The surface this antibody covers on its target, a bacterial demethylase, is made largely of loops and short strands, rich in aromatic side chains and histidines, with charged residues among them.

Target: MNKSLSDDWRRHGQEKYLKGAKLIARDYNPYKPGWDHDHCAFCGDTFSMNEGDIKQGYSTIDSYYWICNQCYDDFKDEFEWQIEDMKE

Starting antibody Fv: VH: QVQLVQSGAEVKKPGSSVKVSCKASGYTFDDYDLSWVRQAPGQGLEYLGYIETYPDDANYNEKFKGRVTITADKSTSTAYMELSSLRSEDTAVYYCARGLGGRMSYFEFSVWGQGTMVTVSS VL: DVVMTQSPLSLPVTLGQPASISCRSSQSLQYRDRNILFNWFQQRPGQSPRRLIYKVSNRASGVPDRFSGSGSGTDFTLKISRVEAEDVGVYYCMQYLGGSPTFGQGTKLEIK

All structures and outcomes here come from computation, not from measurement. Antibody residues are marked HC (heavy chain) or LC (light chain) and numbered sequentially along each chain; unmarked residues belong to the target.

## Candidate 1

Q: HC Gly101 grazes His37, while LC Tyr31 rests against Trp9 and Cys43 and hydrogen-bonds to Arg10. What follows from HC Gly101 to Gln plus LC Tyr31 to Met?

A: A large predicted loss. Glutamine reaches Trp35, but HC Tyr32 loses that contact and HC Gly102 its backbone bond to His37. Methionine keeps the packing without the Arg10 bond. Either mutation could be responsible.

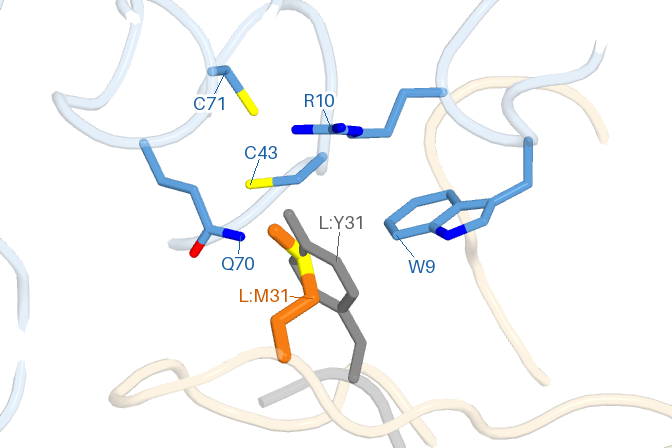
LC Tyr31 (gray) to Met (orange), with target residues including Trp9, Arg10 and Cys43 in blue. Throughout, dashed lines are the polar contacts of just the one model drawn; the discussion ignores those that don't recur across predictions.

## Candidate 2

Q: HC Glu52 lies against Tyr17. How does HC Glu52 to Asp fare?

A: It ranks about the same and is not kept. The shorter acid hydrogen-bonds to Tyr65 instead, apparently an even trade.

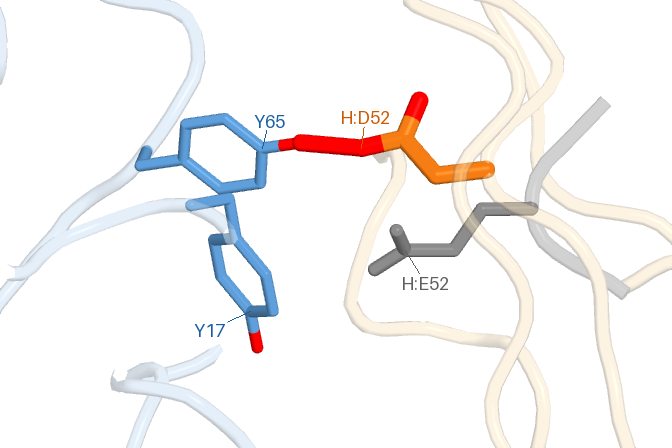
HC Glu52 to Asp, with Tyr17 and Tyr65.

## Candidate 3

Q: LC Leu37 scarcely reaches Cys43 and Gly44. What does LC Leu37 to Tyr do?

A: It ranks better and becomes the working design. The ring meets Trp9 and Cys43 and the hydroxyl bonds to the Cys43 backbone, probably filling space that leucine leaves open.

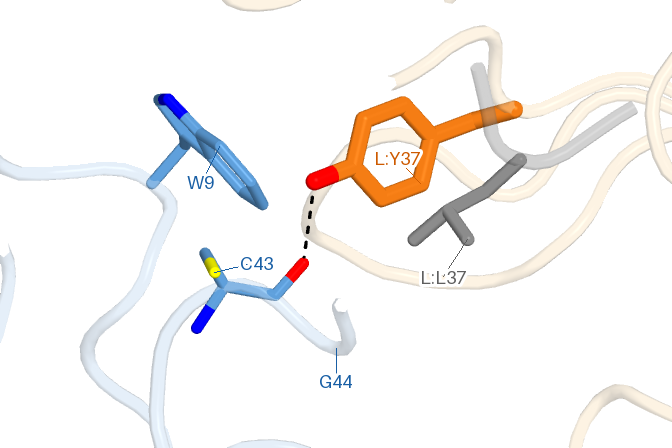
LC Leu37 to Tyr, with Trp9, Cys43 and Gly44.

## Candidate 4

Q: HC Gly102 bonds to His37, backbone to backbone. What about HC Gly102 to Arg?

A: This ranks worse. Arginine contacts Tyr31, Trp35 and Tyr64, but HC Asp31 loses its backbone bond with Tyr64, which suggests crowding.

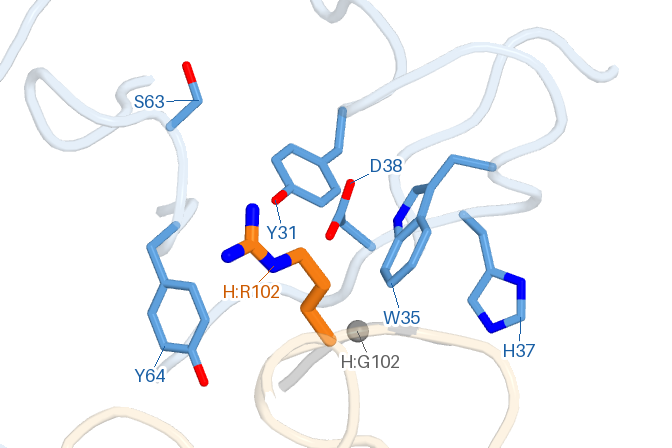
HC Gly102 to Arg, with Tyr31, Trp35, His37 and Tyr64.

## Candidate 5

Q: HC Ser105 brushes His37 and His39. How does HC Ser105 to Tyr rank?

A: Far worse, and the antibody cannot be placed reliably. The ring may be too bulky here.

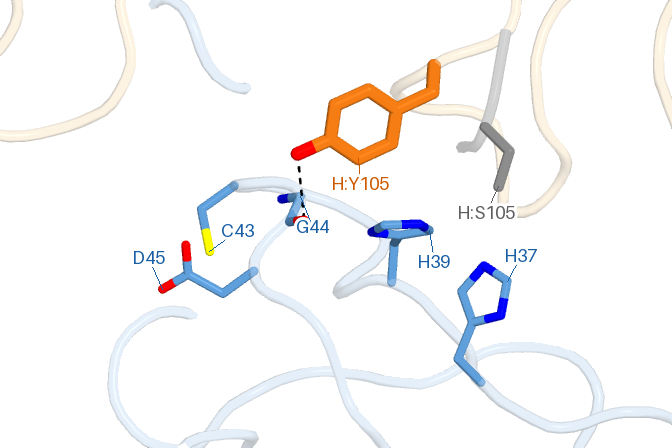
HC Ser105 to Tyr, with His37 and His39.

## Candidate 6

Q: HC Tyr54 makes only marginal contact with Tyr65. What comes of HC Tyr54 to Asp?

A: The predicted loss is large. No dependable structure emerges, so contacts cannot explain it.

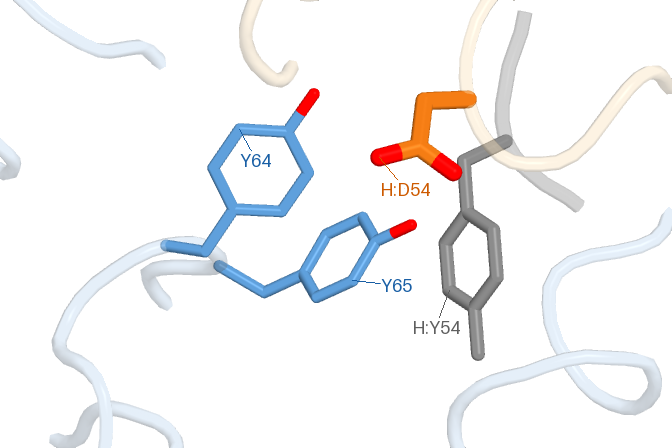
HC Tyr54 to Asp, overlaid on the earlier pose beside Tyr64 and Tyr65.

## Candidate 7

Q: HC Gly102 holds the His37 backbone. What happens with HC Gly102 to His?

A: The candidate ranks far worse, with an uncertain pose. Taken with the arginine result, this suggests the loop needs glycine's small size or flexibility.

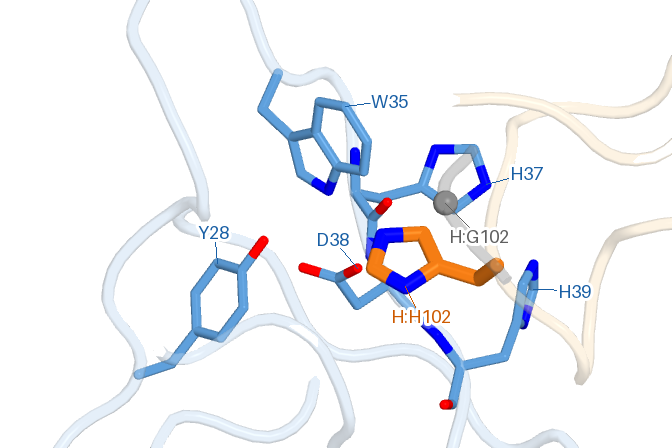
HC Gly102 to His, overlaid on the earlier pose near Trp35 and His37.

## Candidate 8

Q: HC Tyr32 leans on Trp35, and HC Glu52 now only skims Tyr17. How do HC Tyr32 to Asp and HC Glu52 to Gln fare together?

A: They bring a large predicted loss and no trustworthy pose. Lost aromatic packing is a plausible cause, though neither mutation is tested alone.

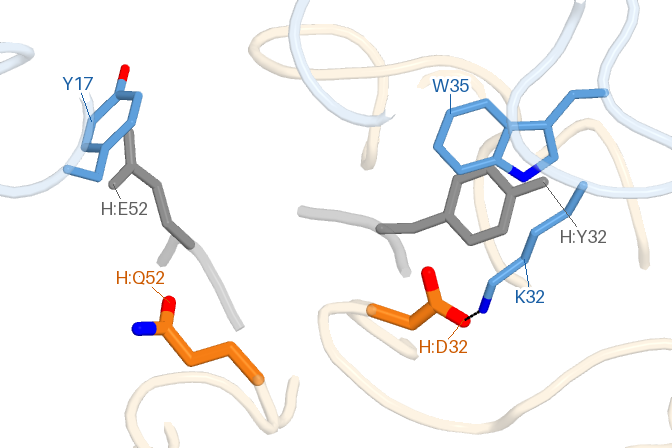
HC Tyr32 to Asp and HC Glu52 to Gln, with Tyr17, Lys32 and Trp35.

## Candidate 9

Q: LC Tyr31 lies against Trp9 and Arg10, hydrogen-bonding to the latter. What does LC Tyr31 to Phe yield?

A: A predicted gain, carried forward. The ring keeps both packing contacts without the bond. Elsewhere, HC Met104 and HC Glu108 gain contacts with His39 while some LC bonds disappear, so the cause is unclear.

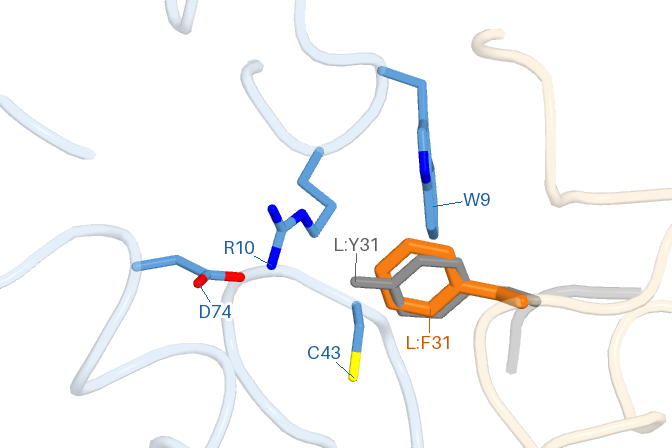
LC Tyr31 to Phe, with Trp9 and Arg10.

## Candidate 10

Q: HC Asp57 forms a salt bridge with Lys16, and HC Arg103 rests on Tyr64 and Tyr65. What about HC Asp57 to Phe with HC Arg103 to Lys?

A: The ranking hardly moves, and neither is kept. Phenylalanine covers Gly13, Lys16 and Tyr17, while lysine retains both tyrosine contacts and bonds to Tyr64. New packing may offset the lost salt bridge.

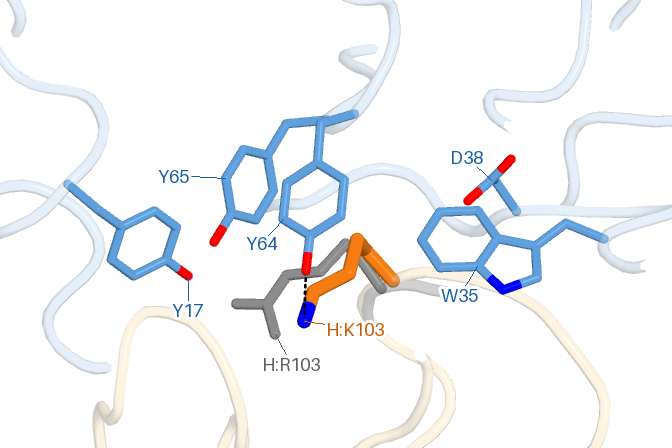
HC Arg103 to Lys, with Tyr64 and Tyr65.

## Candidate 11

Q: HC Asp31 pairs with Lys32, touches Trp35 and has a backbone hydrogen bond with Tyr64. Where does HC Asp31 to Leu rank?

A: Far worse, with no reliable placement. Leucine cannot form the salt bridge, which probably matters.

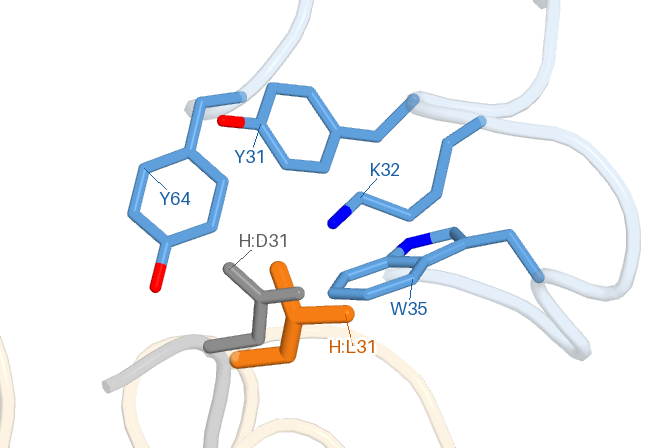
HC Asp31 to Leu, overlaid on the earlier pose near Lys32, Trp35 and Tyr64.

## Candidate 12

Q: HC Ser105 now hydrogen-bonds to His39, and HC Phe107 sits against the same histidine. What results from HC Ser105 to Pro plus HC Phe107 to Arg?

A: A large predicted loss. Proline touches His12, arginine finds no steady partner, and HC Met104 loses its backbone bond with His39. Together they seem to loosen the hold on His39.

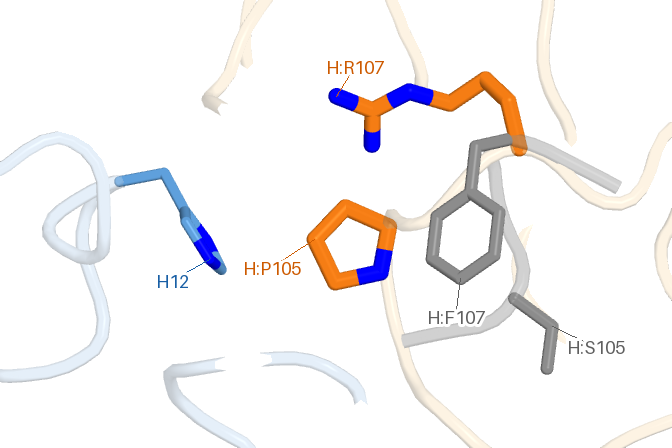
HC Ser105 to Pro and HC Phe107 to Arg near His12, with the old antibody overlaid on the new pose.

## Candidate 13

Q: HC Tyr54 grazes Tyr65, and HC Asp57 pairs with Lys16. How do HC Tyr54 to Arg and HC Asp57 to Asn do?

A: The pair ranks better and joins the working design. Arginine hydrogen-bonds to Tyr31 and lies along Tyr64; asparagine bonds to Lys16 and the His12 backbone. HC Tyr50 and HC Asn59 also settle against His12. This wider network may explain the gain, which cannot be assigned to either mutation.

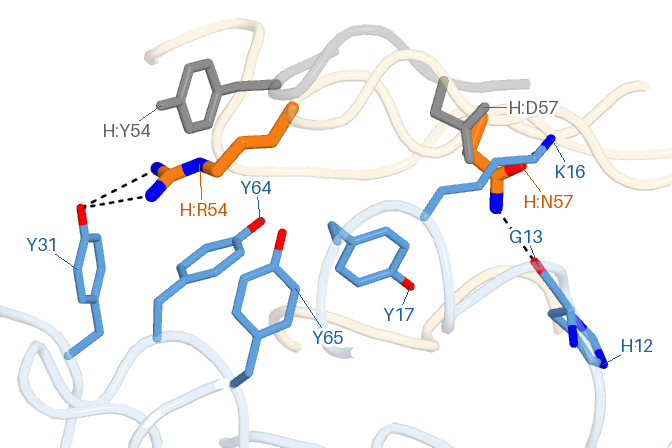
HC Tyr54 to Arg and HC Asp57 to Asn, with His12, Lys16, Tyr31 and Tyr64.

## Candidate 14

Q: HC Arg54 engages Tyr31 and Tyr64, while LC Arg34 forms a salt bridge with Asp45 and bonds to the Gly52 backbone. What follows HC Arg54 to Leu with LC Arg34 to Tyr?

A: A predicted loss. Leucine merely brushes Tyr65, as tyrosine does Gln70. Losing either arginine's polar contacts could account for it.

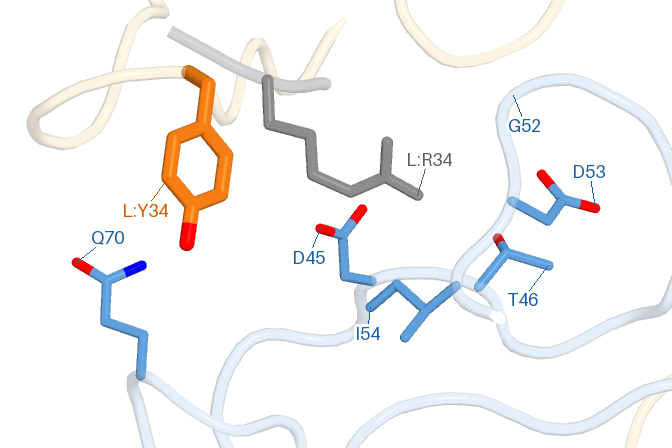
LC Arg34 to Tyr, with Asp45, Gly52 and Gln70.

## Candidate 15

Q: HC Asp30 just reaches Tyr64. What is the effect of HC Asp30 to Thr?

A: Essentially no predicted change, so the working design stands. Threonine's contact is equally faint, suggesting a peripheral position.

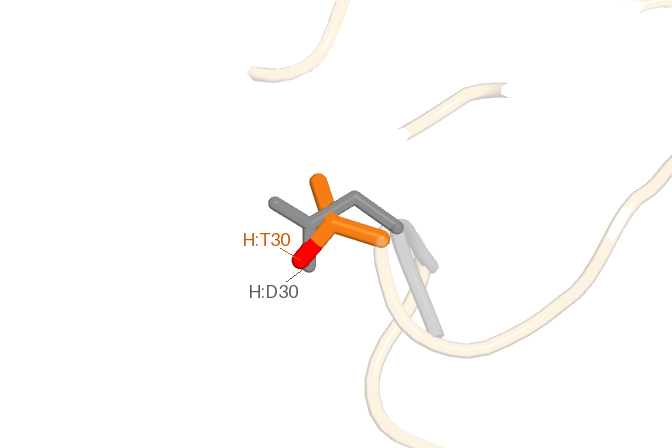
HC Asp30 to Thr, with no target residue close enough to show.

## Candidate 16

Q: LC Lys55 hydrogen-bonds to Thr46 and pairs with Asp53. How does LC Lys55 to Arg compare?

A: It ranks about level and is not adopted. Arginine touches Thr46 and preserves the salt bridge, so either positive side chain seems to serve.

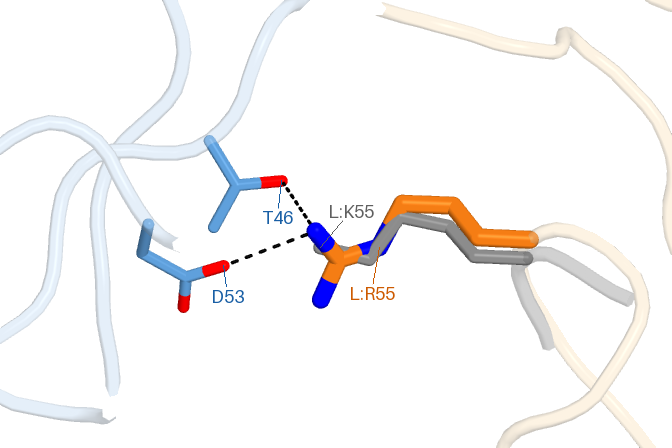
LC Lys55 to Arg, with Thr46 and Asp53.

## Candidate 17

Q: LC Phe31 now contacts Trp9, Arg10 and Cys43. What does the reversal, LC Phe31 to Tyr, do?

A: The ranking is about unchanged, and phenylalanine stays. Tyrosine contacts only Trp9, which does not explain the tie. Phenylalanine's earlier advantage may depend on the rest of the design.

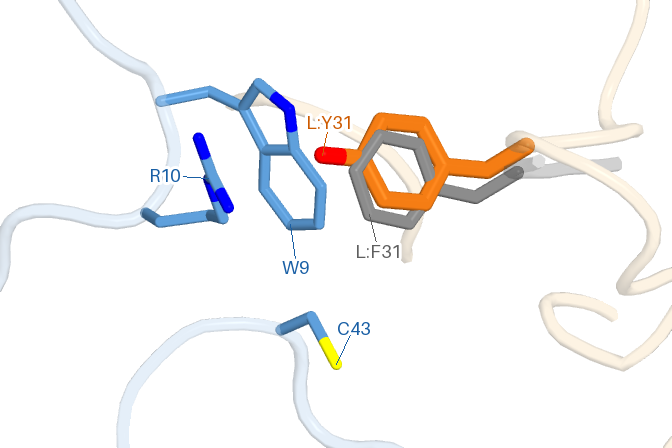
LC Phe31 to Tyr, with Trp9, Arg10 and Cys43.

## Candidate 18

Q: HC Asp31 still engages Lys32, Trp35 and Tyr64. How does HC Asp31 to Ile fare?

A: It ranks worse. Isoleucine packs against all three and Tyr31, but, as with leucine, a hydrophobic side chain appears a poor substitute for the salt bridge.

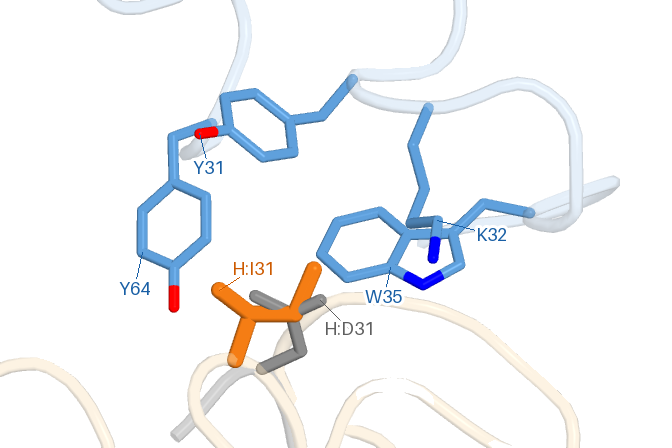
HC Asp31 to Ile, with Tyr31, Lys32, Trp35 and Tyr64.

## What the predictions favor

Candidate 13 is the best design overall, ranking far better than the start with a confidently predicted interface. It carries LC Leu37 to Tyr, LC Tyr31 to Phe, HC Tyr54 to Arg and HC Asp57 to Asn.

Final design: VH: QVQLVQSGAEVKKPGSSVKVSCKASGYTFDDYDLSWVRQAPGQGLEYLGYIETRPDNANYNEKFKGRVTITADKSTSTAYMELSSLRSEDTAVYYCARGLGGRMSYFEFSVWGQGTMVTVSS VL: DVVMTQSPLSLPVTLGQPASISCRSSQSLQFRDRNIYFNWFQQRPGQSPRRLIYKVSNRASGVPDRFSGSGSGTDFTLKISRVEAEDVGVYYCMQYLGGSPTFGQGTKLEIK

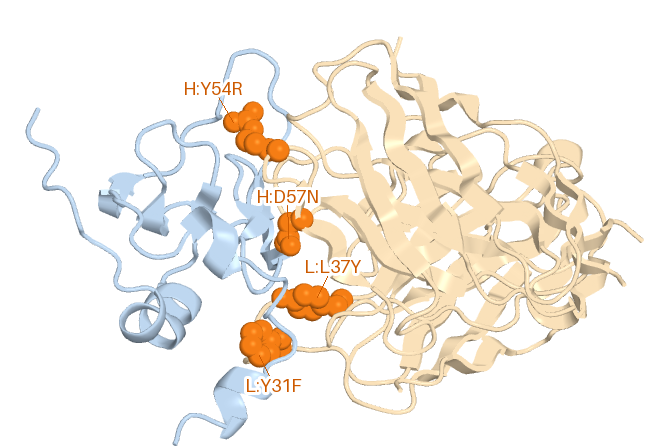
The final complex, target pale blue and antibody pale orange, with mutated side chains as orange spheres.

Around Trp9 and Cys43, the predictions favor aromatic rings: LC Tyr37 and LC Phe31, though tyrosine does about as well at the latter position in the final design. They favor complementary charges, with HC Asp31 facing Lys32 and probably LC Arg34 and LC Lys55 facing Asp45 and Asp53. HC Arg54 and HC Asn57 are favored as a pair, supplying hydrogen bonds to Tyr31, His12 and Lys16.

Along His37 and His39, they favor keeping HC Gly102 and HC Ser105 small. HC Tyr32 and HC Phe107 look worth keeping aromatic, although that evidence comes only from paired mutations. The changes to avoid are bulky replacements for HC Gly102 or HC Ser105, a hydrophobic residue in place of HC Asp31, and aspartate at HC position 54.